Tuning a nanobody against guanylate kinase

The target is guanylate kinase from Magnetobacterium, possibly just one domain of it: MRLHRGQLYIISAPSGTGKTTLSRRLLKGLPNIRESVSYTTRLPRAGETDKVDYIFVSVETFTEMLKNNAFIEYAQVHGNLYGTALATLQEVLSEGNDVLLDIDTQGARQIRNKHIKATSVFIIPPSIDALYQRLRKRNTESNEVIHRRVEKARDEVREGMLYDYIIVNDNLEQALMELSSIIMANRVRSNCIDRDWIEKTFNI

The starting nanobody, numbered sequentially like the target: QVQLVESGGGLVQAEGSLRLSCLVSGDILPGYFLGWYRQAPGKQREFVARIDYLGDTKYADSVRGRFTISKDNSKKTLYLQMGSLQPEDTAVYYCRLISDGEYWGQGTQVTVSS

Structure prediction before any mutation:
């Protein structure tokens, strides 16, 4: 049996790119990778479970964690705080699992600026028109709001040029294969193999 | 508690060499970052070099080829071998660990005279 060490993966995409479906399919189909459970100050919604969907904490607890540099990244979204704790990541990695961080470009930038070893993957739609059509199909927002979302997506794509990998999600199965391949290739890098095991097994 | 203590700083002439050490009290856990930052007077603290739990190294462009990062797990010590030093390398050098939290040392002064 090959031994590997858990690694950190960052996945980002503009809204409407299908990242959530892609991530769910990846996590269901690929063993030994887990999604990181984020902290939030938002109250639980019906059906959500503490420490499963989110780690729900008070603003006071979140702020204390911030002061103690406990987060690898954090953001404020619609008046609520969200963050990825270093201890949570360490727990998953120490179990020998890879960890998937599903975060926006601002969270990814925070991690990149820490110079941490992480593999980053940006998912893009096949065109701006495809993104626009996807947002229009939701049929819940004004043209002005959709335009703002498309402009935000352009900014995110510019940031996505800094990622280690870019996957075009035109065909879901192809994108899933590409994402899975990145993770599988990294698992077999020579520096990810337990050298003590090799040395003992082959008497070297 | 994890503590980081730097040593090895000092005054050196341009083109000289220094080796910095950082003693880590506690276990050197699998960490995403064990490495060095520096801060020159009036400037922001900047990344210098790191080594991770897999042994992968990363260097700032300004020091690549001149500096070498290494660690000795048995001594719980991180090293930065600095060669071909220039006046622009003058700064307080900080050891940093990112693992289950973020930890900083107190810093050691490096001064490179022209």
């Amino acid at each position: 049996m090959r031994l590997h060490r858990g690694q950190l993966y960052i996945i980002s995409a503009p809204s409407g790119t299908g990242k959530t479906t892609l991530s769910r399919r990846l996590l269901k189909g690929l063993p030994n990778i887990r999604e990181s459970v984020s902290y939030t100050t938002r109250l639980p919604r019906a059906g959500e479970t503490d420490k499963v969907d989110y780690i729900f904490v008070s603003v006071e607890t979140f702020t204390e964690m911030l002061k103690n540099n406990a987060f690898i990244e954090y953001a404020q979204v619609h008046g609520n705080l969200y963050g990825t704790a270093l201890a949570t990541l360490q727990e998953v990695l120490s179990e020998g699992n890879d960890v998937l961080l599903d975060i926006d470009t601002q969270g990814a930038r925070q991690i990149r600026n820490k110079h941490i070893k992480a593999t980053s993957v940006f998912i893009i739609p096949p065109s701006i028109d495809a993104l626009y059509q996807r947002l229009r199909k939701r049929n819940t927002e004004s043209n002005e709001v959709i335009h703002r979302r498309v402009e935000k997506a352009r900014d995110e794509v510019r940031e996505g040029m800094l990622y280690d990998y870019i996957i075009v999600n035109d065909n879901l199965e192809q994108a899933l294969m590409e994402l899975s391949s990145i993770i599988m290739a990294n698992r077999v890098r020579s520096n990810c193999i337990d050298r003590d095991w090799i040395e003992k097994t082959f008497n070297i | 508690q994890v503590q980081l203590v730097e040593s090895g700083g000092g005054l050196v002439q341009a083109e000289g060499s220094l080796r910095l050490s950082c003693l880590v009290s506690g276990d050197i856990l699998p960490g995403y970052f064990l490495g060095w930052y520096r801060q020159a007077p009036g400037k922001q603290r900047e990344f210098v070099a790191r080594i991770d739990y897999l042994g992968d190294t990363k260097y700032a462009d300004s020091v690549r080829g001149r500096f070498t990062i290494s660690k000795d797990n048995s001594k719980k010590t991180l090293y930065l071998q600095m060669g071909s030093l220039q006046p622009e390398d003058t700064a307080v050098y900080y050891c940093r660990l990112i693992s289950d939290g973020e930890y900083w040392g107190q810093g050691t002064q490096v001064t490179v005279s022209s």

All structures and binding effects here are computed and would need experiments to confirm them.

1. Any binding benefit from Y53W+L54F+D56N? Result: None, it is a large predicted liability. In the starting CDR2, Tyr53 hydrogen-bonds to the backbone of target Gly6, Leu54 nestles against target Arg5, Gln7, Lys117 and Cys192, and Asp56 forms salt bridges with target Lys117 and Arg189. The mutant cannot be placed reliably. Added bulk or lost charge could be responsible, and the starting design remains the current lead.

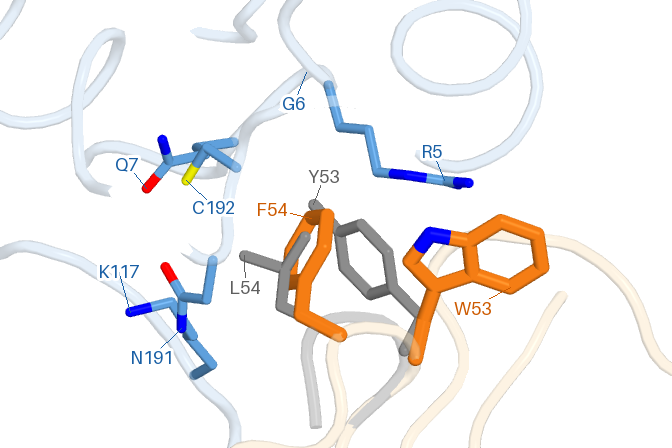
L54F and Y53W overlaid on the earlier pose near target Arg5, Gly6 and Cys192, with old side chains gray, new ones orange and target residues blue. These views use one predicted model apiece and draw its polar contacts as dashes; only those that persist from model to model count as bonds in the text.

2. Does Y32F+L54I+S99D favour binding or disfavour it? Result: It strongly disfavours predicted binding. Tyr32 in CDR1 rests on target Leu93 and Ile116, while Ser99 in CDR3 only grazes the target. The swaps remove a hydroxyl, shift the branch point at 54 and add a charge. No dependable pose emerges to show which matters.

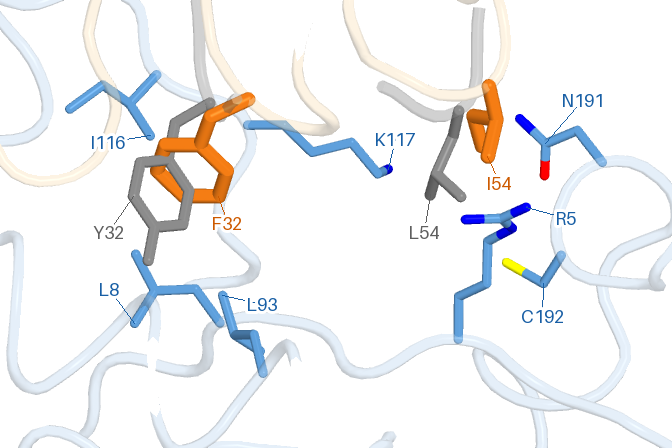
Y32F and L54I overlaid on the earlier pose near target Leu93, Ile116 and Cys192.

3. If I introduce Y32R+I98K+D100G, does binding go down? Result: Yes, predicted binding drops sharply. Binder Tyr32 and Ile98 cover a greasy patch that includes target Leu86, Leu93 and Ile116, with Asp100 at its fringe. Positive charges probably suit this patch poorly, especially beside target Lys114, but the mutant's placement is too uncertain to tell.

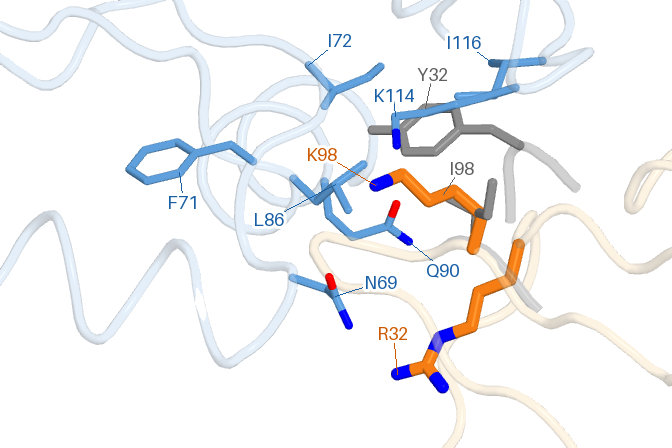
Y32R and I98K overlaid on the earlier pose near target Leu86, Lys114 and Ile116.

4. Any binding benefit from P30Y+D52N+I98L? Result: No, a heavy predicted cost. Binder Pro30 only brushes target Gln90, while Asp52 lies against target Lys117. The mutant adds a large ring to CDR1, neutralises that acid and reshapes the side chain at 98. It finds no convincing fit, and the blame cannot be divided.

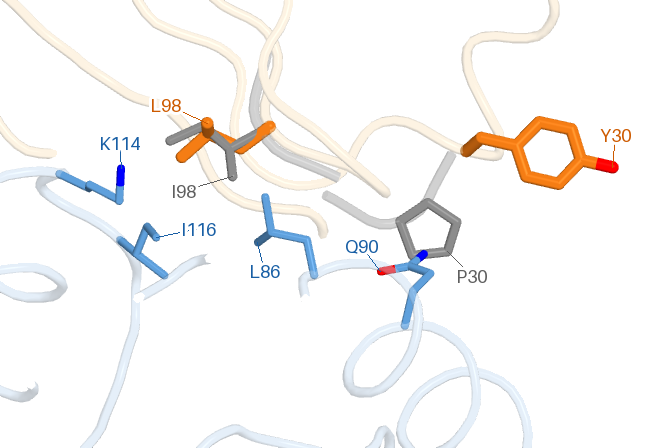
I98L and P30Y overlaid on the earlier pose near target Leu86, Gln90 and Ile116.

5. Does Y32W+F33Y+S99V favour binding or disfavour it? Result: It disfavours binding in the model. Binder Phe33 leans on target His115, next to where Tyr32 meets target Ile116. Enlarging both CDR1 rings may crowd this area, though Val99 could also contribute and the mutant's pose is unreliable.

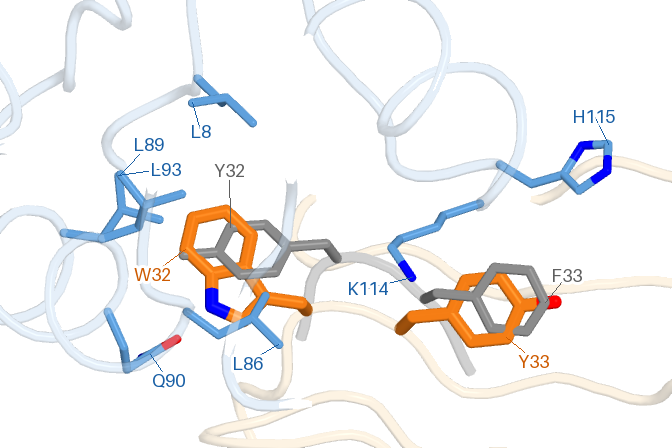
Y32W and F33Y among target Leu86, Leu93 and His115.

6. If I introduce P30N, does binding go down? Result: No, predicted binding rises substantially. Where proline skimmed target Gln90, binder Asn30 settles against target Arg5 and hydrogen-bonds to it through its own backbone. Replacing proline frees a backbone NH and loosens the loop, which may help CDR1 seat itself. Although CDR2 gives up some packing with target Arg5 and Lys117, this mutant becomes the current lead.

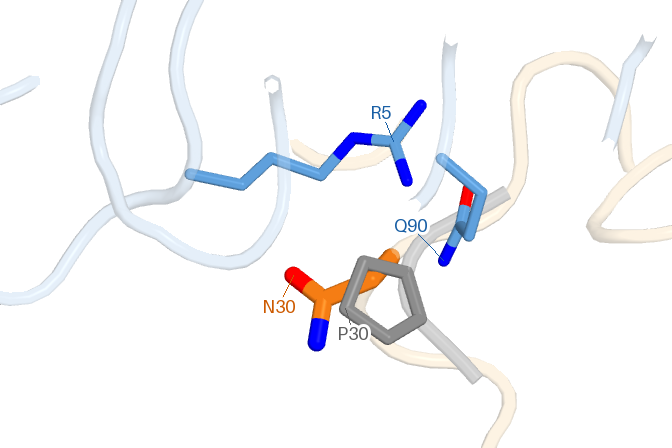
P30N with target Arg5 and Gln90.

7. Any binding benefit from D52S? Result: None, the predicted penalty is large. In the current lead, Asp52 both touches target Lys117 and forms a salt bridge with it. Serine is shorter and neutral, and the mutant has no well-defined pose. This lone swap suggests that an acid belongs here.

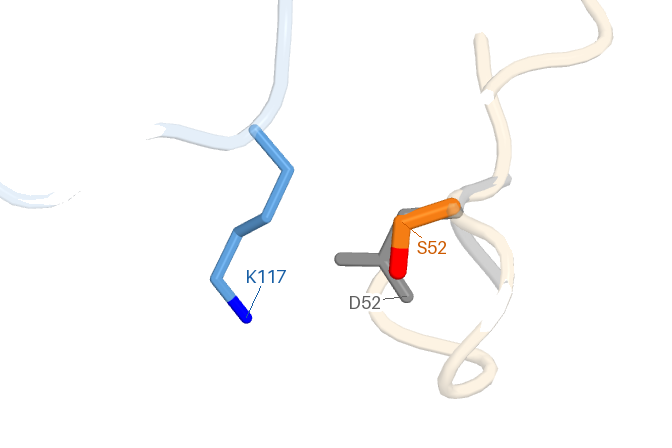
D52S overlaid on the earlier pose beside target Lys117.

8. Does I98L favour binding or disfavour it? Result: It disfavours predicted binding. Binder Ile98 spans target Leu86 and Ile116, whereas leucine keeps only Leu86. Elsewhere, binder Leu54 gains target Gln7, and binder Glu102 slips off target Asn69. The two isomers are similarly greasy, so shape is the likely difference.

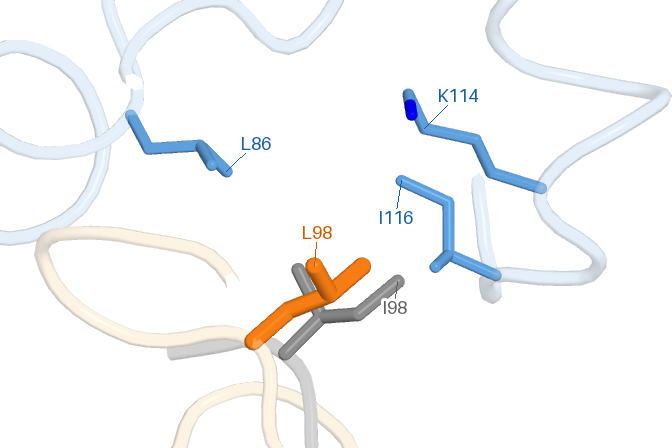
I98L with target Leu86, Lys114 and Ile116.

9. If I introduce D56E+R96Y+D100M, does binding go down? Result: Yes, the model predicts a steep fall. Removing binder Arg96 should relieve repulsion from target Lys114. But the mutant also lengthens the acid that pairs with target Lys117 and Arg189, and makes the marginal CDR3 position 100 greasy. With no trustworthy pose, any gain at 96 stays hidden.

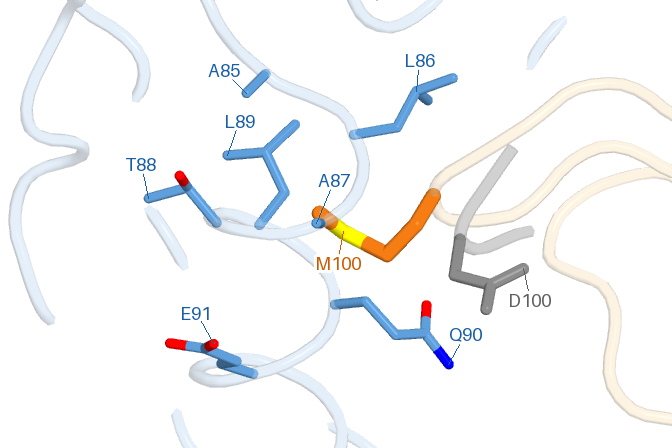
D100M overlaid on the earlier pose near target Leu86, Ala87 and Gln90.

10. Any binding benefit from Y32F+F33L+D52S? Result: No, it is a major predicted setback. Binder Tyr32 now hydrogen-bonds to the backbone of target Leu86 and Gln90, which phenylalanine's side chain cannot do. Leu33 takes away the ring facing target His115. The pose is unresolved, and since D52S is costly alone, the CDR1 swaps cannot be judged.

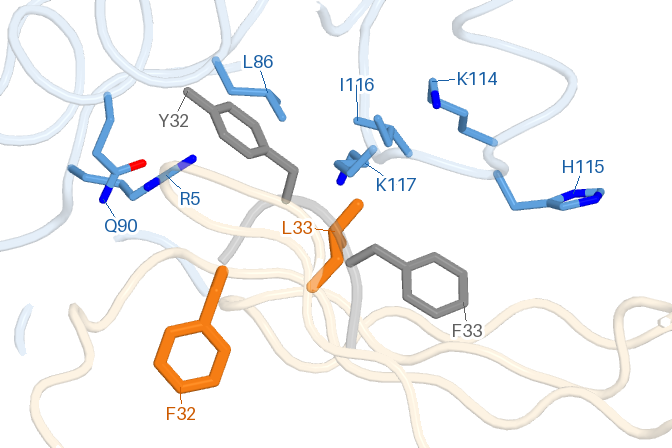
Y32F and F33L overlaid on the earlier pose near target Leu86, Gln90 and His115.

11. Does R50K+L54Q+D100L favour binding or disfavour it? Result: It disfavours predicted binding by a wide margin. In CDR2, Arg50 hydrogen-bonds to the backbone of target His115, and Leu54 sits against target Asn191 and Cys192. The swaps shorten the first, make the second polar and strip the charge from position 100. No credible complex emerges to separate their effects.

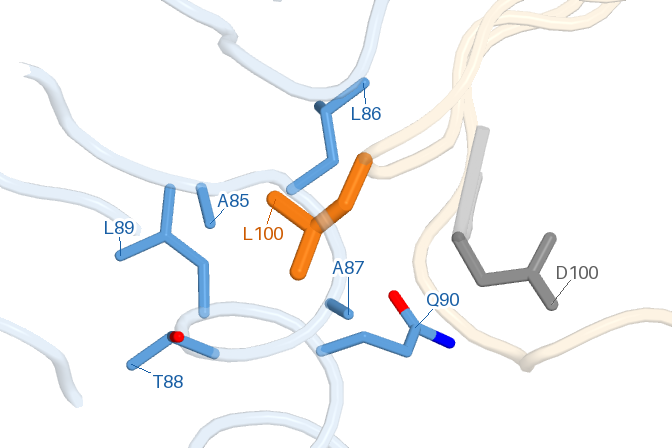
D100L overlaid on the earlier pose near target Leu86, Ala87 and Gln90.

12. If I introduce N30E+G31A+L34M, does binding go down? Result: No, predicted binding goes up. Binder position 30 trades its contacts with target Arg5 for a backbone hydrogen bond to target Gln90. Binder Tyr53 and Leu54 gain contacts with Arg5, and Leu54 with target Gln7, while binder Asp52 stops pressing on target Lys117. Ala31 and Met34 make no lasting target contact, so they may act through the shape of CDR1. No single swap earns the credit, and all three enter the current lead.

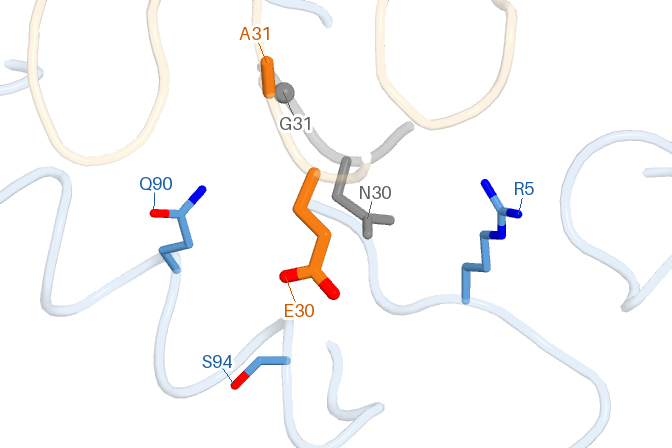
N30E and G31A near target Arg5, Gln90 and Ser94.

13. Any binding benefit from Y53F+I98Y+S99E? Result: None, it is a severe predicted liability. Phe53 lacks the hydroxyl with which binder Tyr53 bonds to the backbone of target Gly6. Tyr98 puts a broad ring where isoleucine fits among target Leu86, Lys114 and Ile116, and Glu99 adds a charge nearby. Any of these might explain why the mutant cannot be placed with confidence.

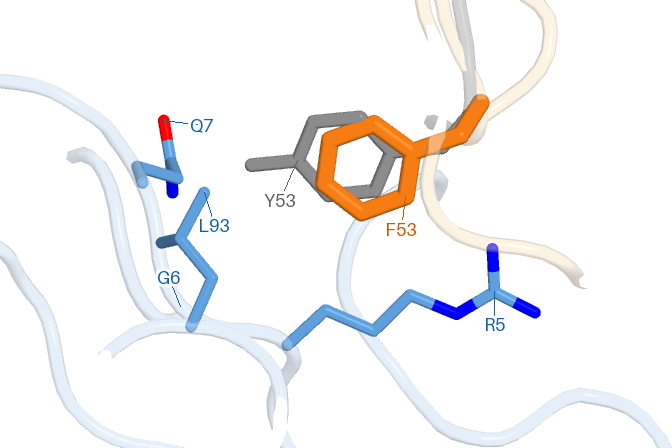
Y53F overlaid on the earlier pose near target Arg5, Gly6 and Gln7.

14. Does R50K favour binding or disfavour it? Result: It strongly disfavours binding in the model. Binder Lys50 keeps the hydrogen bond to target His115 and even adds packing there, and binder Asp52 regains its packing with target Lys117. However, binder Tyr32, Leu54 and Asp56 lose packing with target Leu8, Arg5 and Lys117, respectively. Arginine's longer, flat-tipped side chain may hold the wider interface in register.

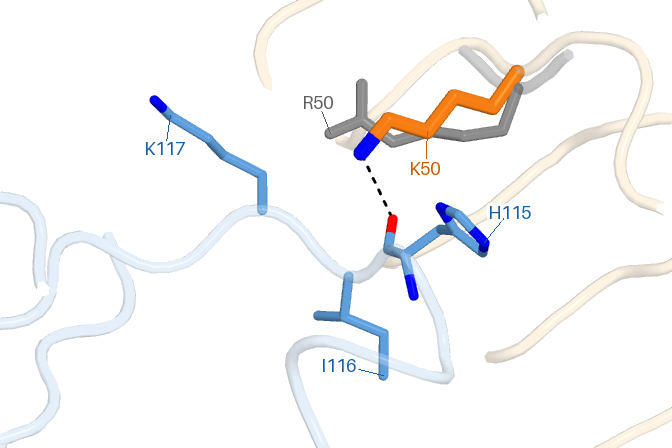
R50K with target His115, Ile116 and Lys117.

15. If I introduce I98Q+S99Y+G101K, does binding go down? Result: Yes, it is predicted to fall a long way. Gln98 brings a polar group to target Leu86 and Ile116, while Tyr99 and Lys101 enlarge CDR3 positions that hardly reach the target. The pose becomes uncertain. Losing isoleucine is a plausible cause, though not an isolated one.

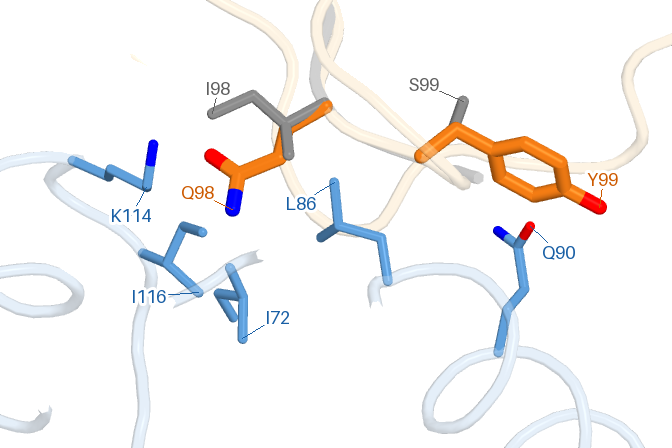
I98Q and S99Y overlaid on the earlier pose near target Leu86, Gln90 and Ile116.

16. Any binding benefit from L54E? Result: No, a large predicted loss. Binder Glu54 forms a salt bridge with target Lys117 but abandons leucine's packing against target Arg5, Gln7 and Cys192 and its backbone bond to target Asn191. Binder Glu30 and Tyr32 gain hydrogen bonds, yet Tyr32 leaves target Leu8 and binder Tyr53 loses its backbone bond to Arg5. Leucine's fit appears to be worth more than the new charge pair.

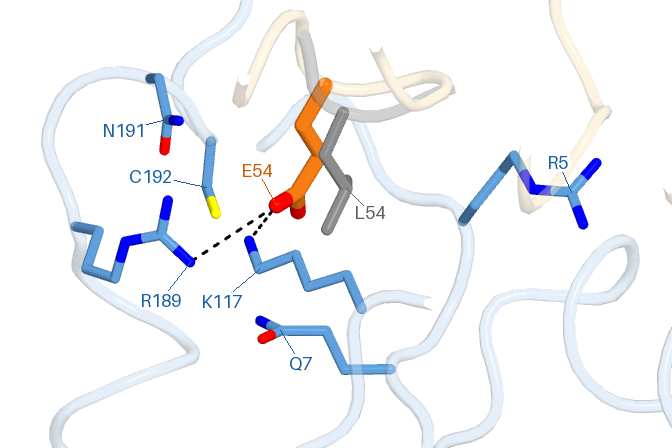
L54E with target Arg5, Lys117, Asn191 and Cys192.

The best design overall is mutant 12, which differs from the start by P30E+G31A+L34M and has a confidently modelled interface and far better predicted binding: QVQLVESGGGLVQAEGSLRLSCLVSGDILEAYFMGWYRQAPGKQREFVARIDYLGDTKYADSVRGRFTISKDNSKKTLYLQMGSLQPEDTAVYYCRLISDGEYWGQGTQVTVSS

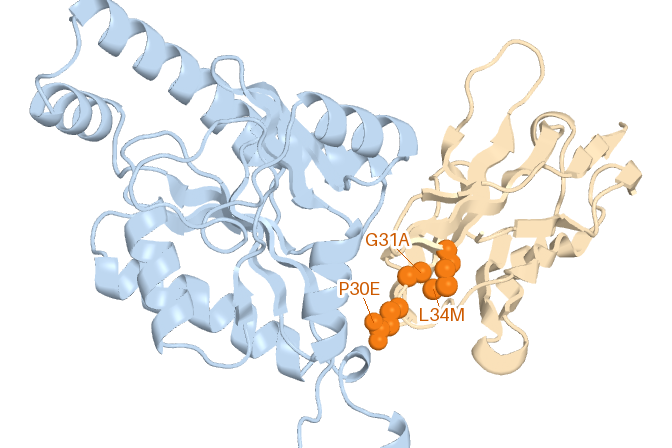
The whole final complex, with the target pale blue, the binder pale orange and the side chains changed from the start as orange spheres.

What does this target want? The predictions favour binder Tyr32 and Ile98 on the greasy patch around target Leu86 and Ile116, with the tyrosine also hydrogen-bonding to the target backbone. Around target His115, the best design keeps the rings of Phe33 and framework Phe47, plus hydrogen bonds from Arg50 and Lys58. Binder Tyr53 and Leu54 cover target Arg5, Gly6, Gln7 and Cys192, while the binder acids Asp56 and Glu102 pair with target Arg189 and Lys114. Single swaps give the firmest support for arginine at 50, leucine at 54, isoleucine at 98 and, in an earlier lead, aspartate at 52.

The modelled gains come from in and around CDR1, where asparagine at 30, and then glutamate together with Ala31 and Met34, do better than the starting loop. The predictions argue against trading good packing for a salt bridge, assuming that a lookalike such as lysine for arginine or leucine for isoleucine is safe, and changing several established contact residues at once.